# Reading the interface between a nanobody and a VapC toxin

The target is a VapC family toxin from a type II toxin-antitoxin system of Vulcanisaeta.

Target sequence: MPGRQIVCDVSVIVKWVIKEDYSDYAERIRIDCLNGRITVVIPSIAIAEVADALRKYYLRGLISEDYLRRALNLLKDSLLNIYGITWESIISASELSIKYGISIYDANIRGLSHET

Starting nanobody (VHH): QVQLQESGGGLVQAGGSLKLSCTASGLTSSILGMGWFRQIARKKREFVASINTLIGDTNYLDSVKGRFIISRDDAKNTLYLQMNSLKPEDTAVYYCAASLRFGPGISTGEYGYWGQGTQVTVSS

This is the structural model for those sequences.
Amino acid sequence: MPGRQIVCDVSVIVKWVIKEDYSDYAERIRIDCLNGRITVVIPSIAIAEVADALRKYYLRGLISEDYLRRALNLLKDSLLNIYGITWESIISASELSIKYGISIYDANIRGLSHET
Amino acid sequence: QVQLQESGGGLVQAGGSLKLSCTASGLTSSILGMGWFRQIARKKREFVASINTLIGDTNYLDSVKGRFIISRDDAKNTLYLQMNSLKPEDTAVYYCAASLRFGPGISTGEYGYWGQGTQVTVSS
Repeated sequence: MPGRQIVCDVSVIVKWVIKEDYSDYAERIRIDCLNGRITVVIPSIAIAEVADALRKYYLRGLISEDYLRRALNLLKDSLLNIYGITWESIISASELSIKYGISIYDANIRGLSHET
Repeated sequence: QVQLQESGGGLVQAGGSLKLSCTASGLTSSILGMGWFRQIARKKREFVASINTLIGDTNYLDSVKGRFIISRDDAKNTLYLQMNSLKPEDTAVYYCAASLRFGPGISTGEYGYWGQGTQVTVSS
């Protein structure tokens, strides 16, 4: 059974695989996600943002190409709940965002739940 | 989720060598640490060696430094322990262990997955 859903920043996910940015908080989220205690939800564009953040570490010489590949494979297997963004979902989310004073991210996730 | 199976144990004379293997299966790309522990009868499991699977950093028990080499083959999801210059005091059941934690320590409690163990016996 999936656990409580949590929306995470790209920065939290990057901390799962970058030693210099290590955080006990980020690690706990990852372990709870892998154990099924929570579900970590991100939009599909966040995958590209995470990959680009890791690529910047590679370009600075802070990680190797092999490290980058291993880190991306680890993240692929982290059981993230990835949702697609469409024009329809964003239009619906914008209406909810305005109506309830919440972010587009929060409104998009709530819109997907109501679709059933 | 992660299953570990050791092999390569056996009987060897003092001064000899053995190479232990541990094959991992299941959600193996999520593992951030692997290690070897050993147990002499009626004693607690003793840390032997560990490796961080992303960074490649290794740690060794002082008494095995220079004699034992931990390594990993990513393509085969296999952890190795090359044991050289074996001594009778190295006799133990050797266990493979894996952790989801970044930078696992030397404590058994930091490892969530364990193999069944393989016996190593070093005769005088």

Residues are numbered sequentially along each chain, not by an antibody scheme. Every structure and binding effect here is a computed prediction, and nothing has been measured.

The site is mostly helical, mixing the target's hydrophobic V17, I31, L34, Y67 and L74 with its charged K19, E27, R30, R70 and D77. All three binding loops of the nanobody reach it: CDR1 lies by target R30, L34, L74 and D77, CDR2 by V17, Y67 and R70, and CDR3 along the stretch from K19 to L34.

Edits are always to the binder. Each mutant is compared with the parent sequence, meaning the best design so far.

## The loops around target R70 and K19

Problem: Good or bad for binding: L54K in CDR2?

Solution: Bad, by prediction. The leucine rests against target V17, Y67 and R70, whereas the lysine mutant has no reliably modelled pose. A positive charge probably sits poorly among greasy side chains and beside an arginine.

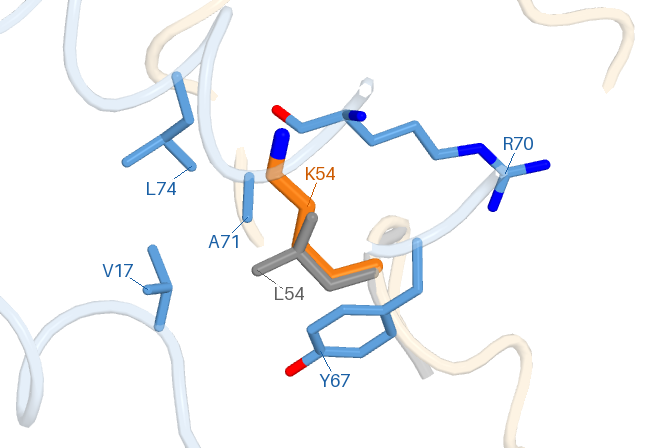
L54K laid onto the parent's pose near target V17, Y67 and R70, with the old side chain gray, the new one orange and target residues blue. In every panel, a dashed line is a polar contact in that particular model; the description keeps to bonds found in a majority of the models.

Problem: Would you expect S30P in CDR1 and T53V in CDR2 to destabilise the binder–target complex?

Solution: Yes, the complex is likely destabilised. Binder S30 and T53 make backbone hydrogen bonds to target R30 and R70 respectively, and S30 also touches target L34. The mutant cannot be placed with confidence. Proline may restrict the loop's shape, but its effect is not separated from the valine's.

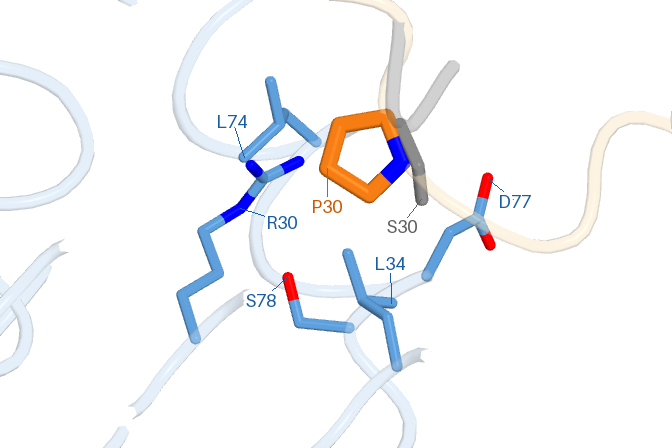
S30P superimposed on the parent's pose, by target R30, L34 and D77.

Problem: Is the CDR3 mutant with G103R and G112N an improvement over the parent sequence?

Solution: No, predicted binding is on par, and the parent stays. Neither glycine has a lasting contact with the target. The new R103 comes near the like charge of target K19, and N112 only grazes target N35, so neither seems to offer much.

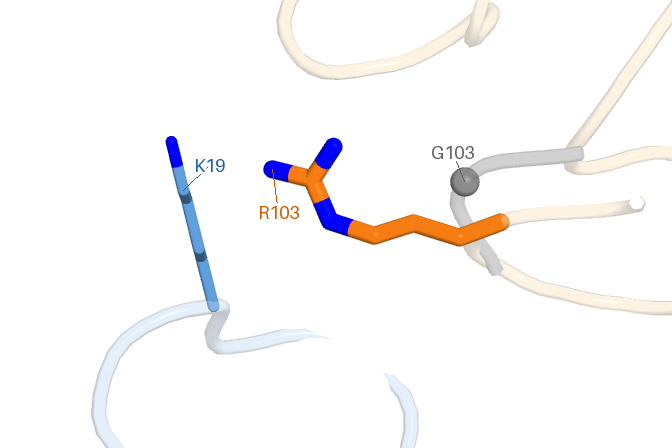
G103R beside target K19.

Problem: Is I55D in CDR2 good or bad for binding?

Solution: Good, in the prediction, and I55D is carried forward. The isoleucine leans on target Y67. Aspartate keeps that contact and adds a salt bridge to target K19, while binder F102 gains contact with target I18. Giving the lysine an oppositely charged partner plausibly explains the gain.

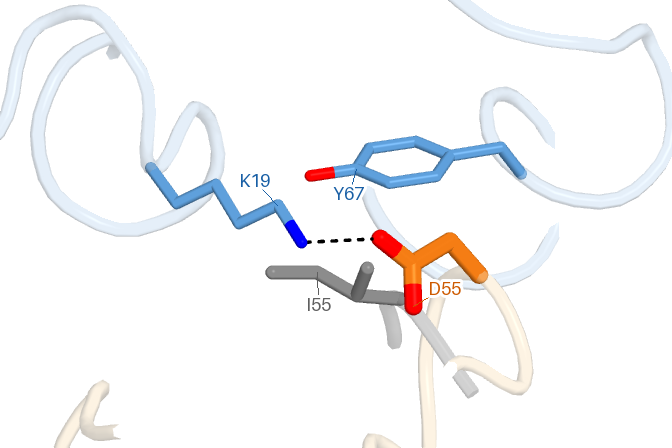
I55D with target K19 and Y67.

Problem: Would you expect S29N in CDR1, with L54F and D55L in CDR2, to destabilise the complex?

Solution: Yes, it is likely much less stable. In the parent, S29 hydrogen-bonds to target D77, L54 nestles against target V17, Y67 and R70, and D55 pairs with target K19. No dependable pose emerges for the mutant. Leucine at 55 cannot form the salt bridge, though any of the edits could contribute.

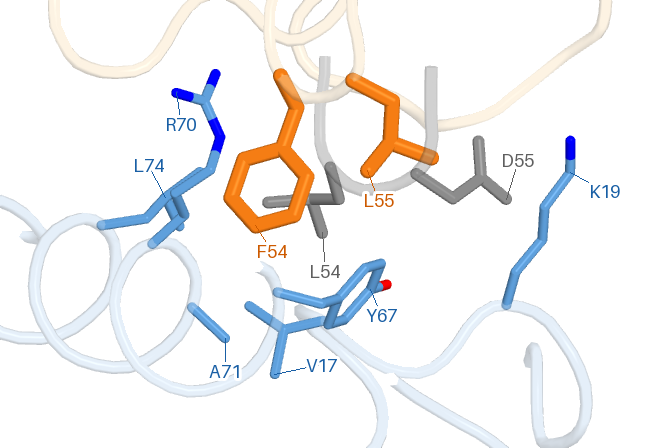
L54F and D55L among target V17, K19, Y67 and R70.

## Target E27 and the neighbouring surfaces

Problem: Do L54I and D55N in CDR2, with R101K in CDR3, improve on the parent sequence?

Solution: No, they are a large predicted step backward. The edits look conservative, but they alter L54's packing, D55's salt bridge to target K19 and R101's salt bridge to target E27 all at once. The resulting pose is uncertain. Isoleucine branches earlier, asparagine is neutral and lysine is shorter than arginine, so small mismatches may add up.

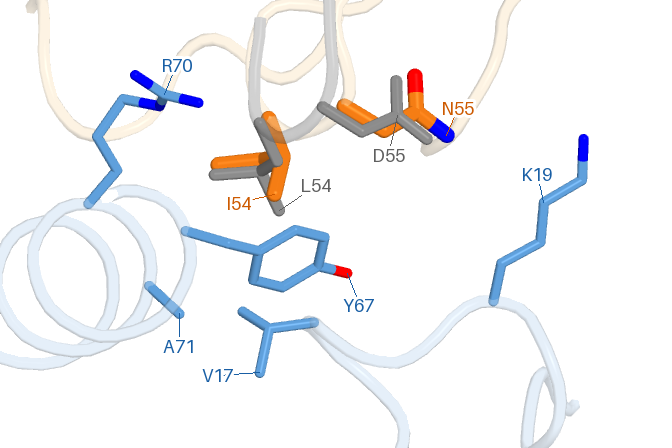
L54I and D55N near target V17, K19, Y67 and R70.

Problem: Good or bad for binding: R101D alone?

Solution: Very bad, according to the model. Binder R101 lies against target E27 and forms a salt bridge with it, while the mutant finds no convincing placement. Aspartate would bring acid toward acid, probably turning attraction into repulsion.

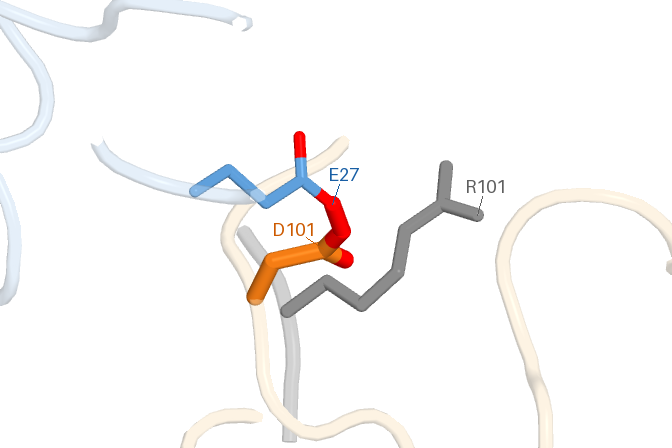
R101D beside target E27.

Problem: Would you expect L27R, L54F and F102A, one in each loop, to destabilise the complex?

Solution: Yes, severe destabilisation is predicted. Binder L27 only brushes target D77, but F102 spreads across target W16, V17, I18, K19 and Y22. Alanine could cover little of that surface, and phenylalanine may crowd L54's place by target Y67. With no trustworthy pose, the blame remains shared.

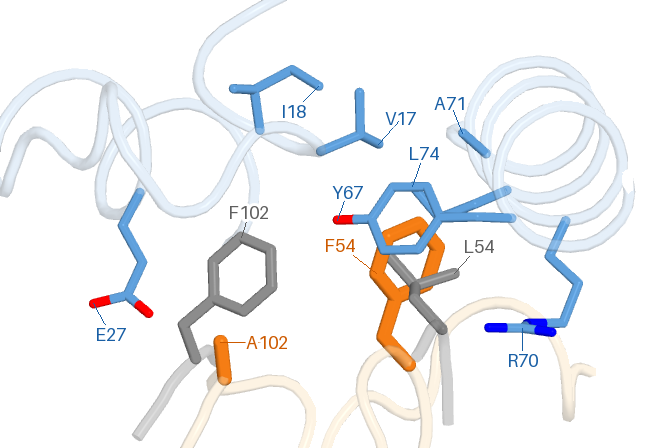
L54F and F102A with target V17, I18, E27, Y67 and R70.

Problem: Is the mutant with S30V in CDR1 and N52D in CDR2 an improvement over the parent sequence?

Solution: Yes, a predicted improvement, and both edits are kept. V30 retains serine's backbone hydrogen bond to target R30 and its contact with L34, and now reaches target D77 too. N52 has no steady partner, whereas D52 joins D55 in pairing with target K19. The added packing, the added charge or both could be responsible.

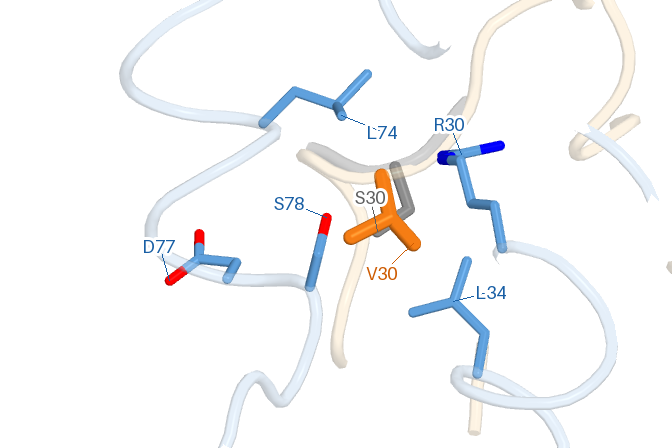
S30V among target R30, L34 and D77.

Problem: Are D55Q in CDR2 and R101L in CDR3 good or bad for binding?

Solution: Very bad, as computed. Q55 still touches target Y67 and L101 lies against target E27 and I31, but their salt bridges to K19 and E27 are gone. Binder D57 also loses a bridge to K19, and binder L32 and F102 lose target R30 and W16 respectively. New contacts from binder V30 to target S78 and binder Y113 to target N35 apparently cannot compensate.

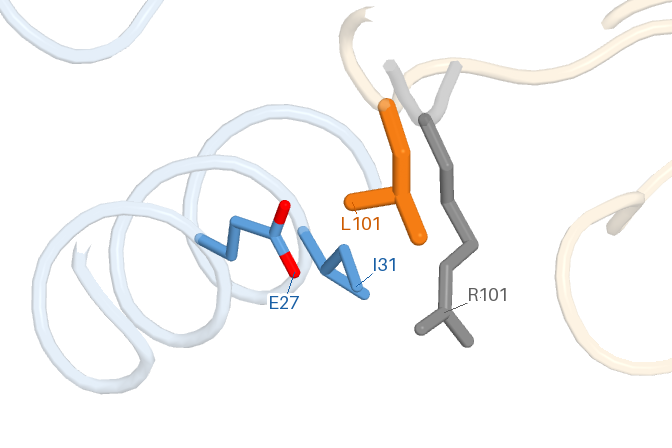
R101L next to target E27 and I31.

Problem: Would you expect R101G to destabilise the complex?

Solution: Yes, stability likely falls. Glycine has no side chain to pair with target E27 and hardly meets it. Binder Y113 again gains a hydrogen bond to target N35, which seems a poor trade for arginine's charge and packing.

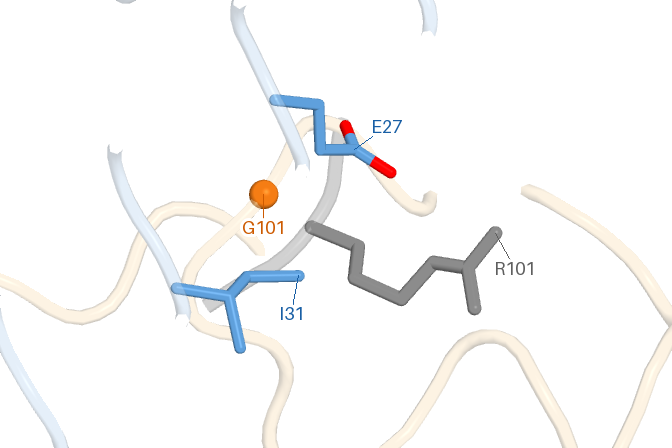
R101G with target E27 and I31.

Problem: Do S29Y and L32H in CDR1, with R101N in CDR3, improve on the parent sequence?

Solution: No, predicted binding takes a long step backward. The parent's S29 hydrogen-bonds to target D77, L32 rests on target R30 and L74, and R101 pairs with target E27. The mutant's pose is unresolved, so added bulk at 29, polarity at 32 and lost charge at 101 are all possible causes.

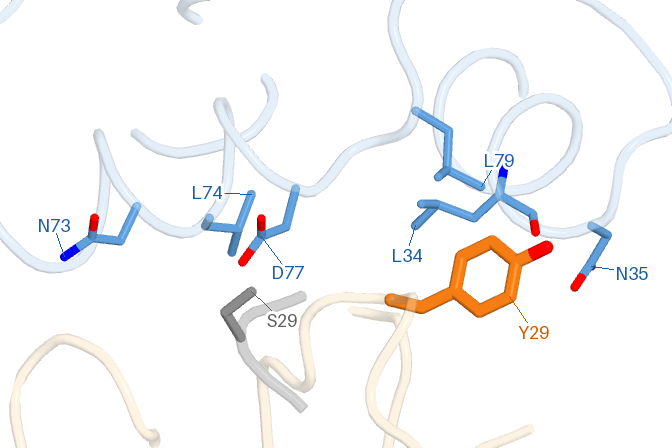
S29Y laid onto the parent's pose, near target L34, L74 and D77.

## The surfaces around target V17, Y22 and L74

Problem: Good or bad for binding: G33A in CDR1, with F102L and G103R in CDR3?

Solution: Good, by prediction, and all three join the parent sequence. Position 33 has no steady target contact before or after. L102 gives up target W16 but keeps V17, I18, K19 and Y22, and makes a backbone hydrogen bond to target E27. Unlike the glycine, R103 lies against target Y22. Elsewhere, binder L54 gains target A71, while binder R72 approaches the like charge of target R70.

G103R brings no gain in its earlier pairing with G112N. Perhaps the smaller neighbour at 102 lets it settle on the tyrosine, but no mutant isolates these edits.

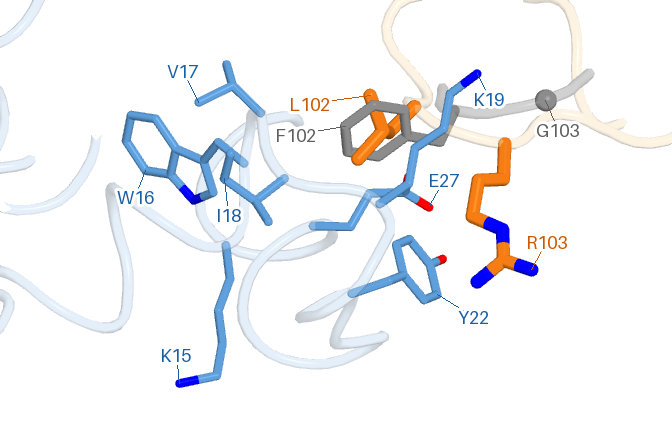
F102L and G103R by target V17, I18, K19, Y22 and E27.

Problem: Would you expect V30T and L32V in CDR1 to destabilise the complex?

Solution: Yes, likely by a wide margin. T30 keeps valine's contacts with target R30, L34 and D77, but the shorter V32 scarcely reaches target R30 and L74. The other loops loosen too: binder L54 loses target V17 and A71, and L102 loses target I18. The contacts point toward lost reach at 32, although T30 cannot be cleared.

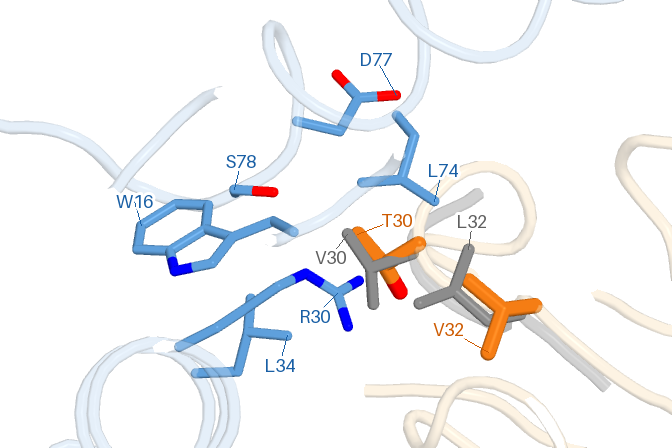
V30T and L32V with target R30, L34, L74 and D77.

Problem: Is the CDR2 mutant with L54G and D55Q an improvement over the parent sequence?

Solution: No, it is a major step backward in the model. Glycine loses leucine's contacts with target V17 and A71 and merely skims Y67 and R70. Q55 exchanges target K19 and Y67 for a hydrogen bond to the backbone of target L62. Binder L27 and T53 gain contacts, but framework D74 now nears the like charge of target D66. Losing packing and a salt bridge together probably outweighs the gains.

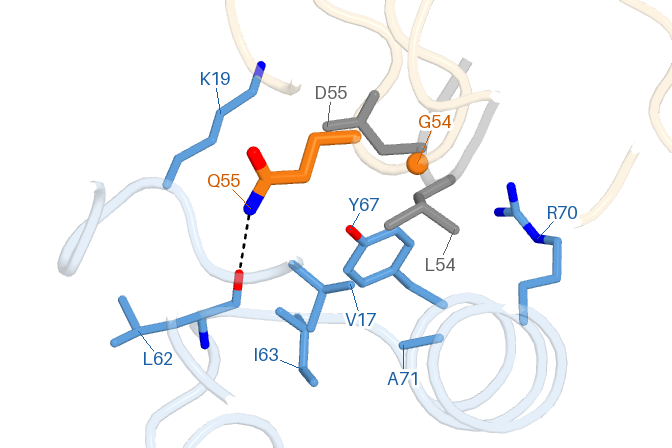
L54G and D55Q among target K19, L62, Y67 and R70.

Problem: Are R101D and L102E in CDR3 good or bad for binding?

Solution: Very bad, the prediction says. The parent's R101 pairs with target E27, and L102 covers target V17, I18, K19 and Y22. The mutant has no credible pose. Two acids would likely be unwelcome near E27, particularly with one replacing a hydrophobic contact.

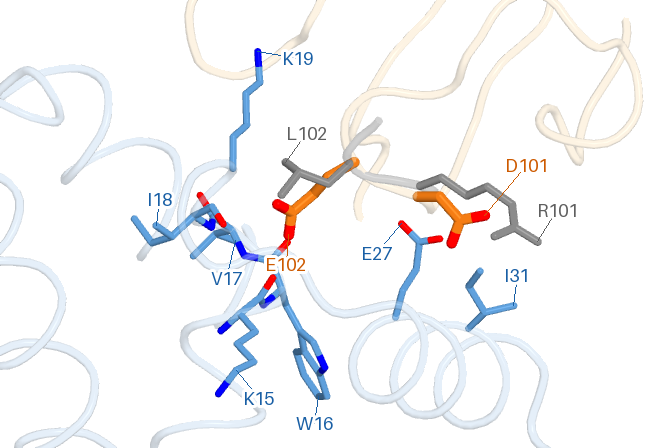
R101D and L102E superimposed on the parent's pose, by target V17, I18, K19 and E27.

## The side chains facing target Y67 and E27

Problem: Would you expect I31A in CDR1 and L54Q in CDR2 to destabilise the complex?

Solution: Yes, it is likely greatly destabilised. Binder position 31 only grazes target L74 either way. Q54 keeps target Y67 and R70 and hydrogen-bonds to the backbone of A71, but loses V17. Binder D52 and D55 both lose their bridges to target K19, though Y113 gains a hydrogen bond to target N35. A polar residue at 54 may shift the loop at its neighbours' expense.

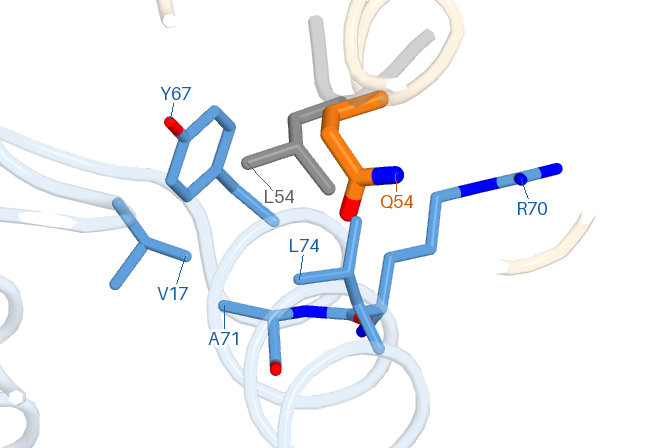
L54Q among target V17, Y67, R70 and A71.

Problem: Is the L54Y mutant an improvement over the parent sequence?

Solution: No, it is predicted to fall far behind. Tyrosine keeps target Y67 and R70, reaches L74 and adds a backbone hydrogen bond to R70, but gives up V17 and A71. Binder D55 leaves target Y67. In the framework, D74 loses its salt bridge to target R70, even as R72 escapes that like charge. The ring seems too bulky to sit as leucine does.

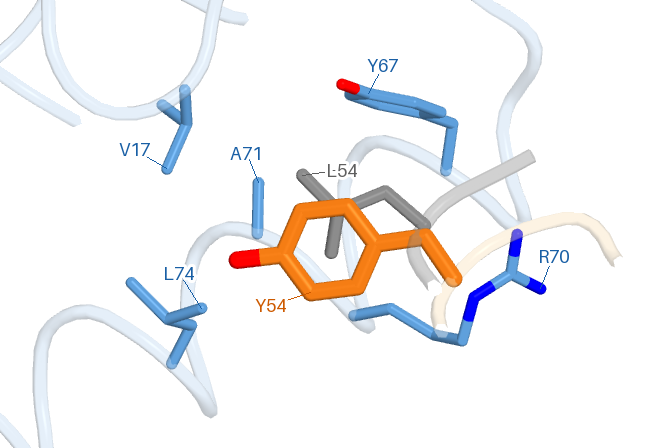
L54Y with target V17, Y67, R70, A71 and L74.

Problem: Good or bad for binding: R101Q in CDR3?

Solution: Bad, as modelled. Glutamine still touches target E27 but loses the salt bridge and the contact with target I31. Binder L102 also loses its backbone hydrogen bond to E27. A neutral polar side chain appears unable to stand in for arginine.

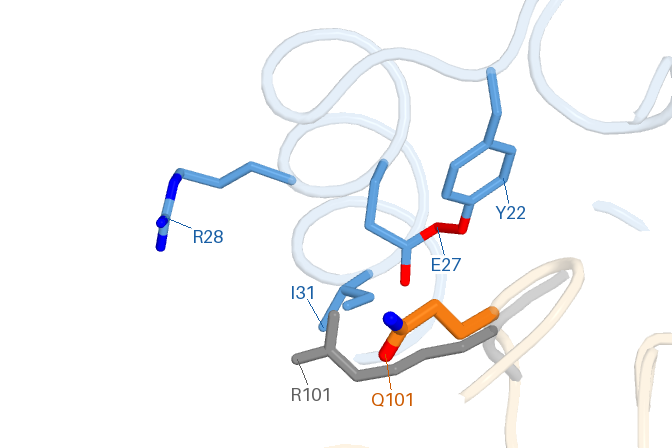
R101Q near target Y22, E27 and I31.

## What this target wants from a binder

The best design overall carries S30V, G33A, N52D, I55D, F102L and G103R. Its predicted binding is far better than the starting nanobody's, and its interface is modelled with moderate confidence.

Final sequence: QVQLQESGGGLVQAGGSLKLSCTASGLTSVILAMGWFRQIARKKREFVASIDTLDGDTNYLDSVKGRFIISRDDAKNTLYLQMNSLKPEDTAVYYCAASLRLRPGISTGEYGYWGQGTQVTVSS

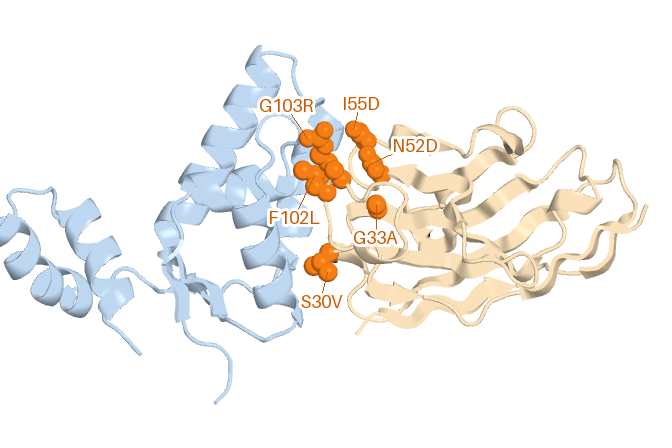
The whole final complex, with the target pale blue, the binder pale orange and side chains that differ from the start as orange spheres.

The predictions favor complementary charges in two places. Aspartates at binder 52 and 55 pair with target K19, with the clearest evidence for D55. Arginine at binder 101 pairs with target E27: glycine or glutamine there weakens predicted binding, and aspartate weakens it much more.

Around those charges, they favor hydrophobic side chains of matching size. Leucine at binder 54 fits target V17, Y67, R70 and A71, and every mutant that replaces it fares worse. On the weaker evidence of combined edits, the binder is also well served by V30 against target L34, L32 against target R30 and L74, L102 against target V17 and I18, and the long R103 side chain along target Y22.

The predictions argue against acids facing target E27, against charged, polar, aromatic or tiny residues at binder 54, and against side chains shorter than leucine at 32 or 102. They also discourage accepting a new hydrogen bond at the cost of an existing salt bridge or well-fitted packing.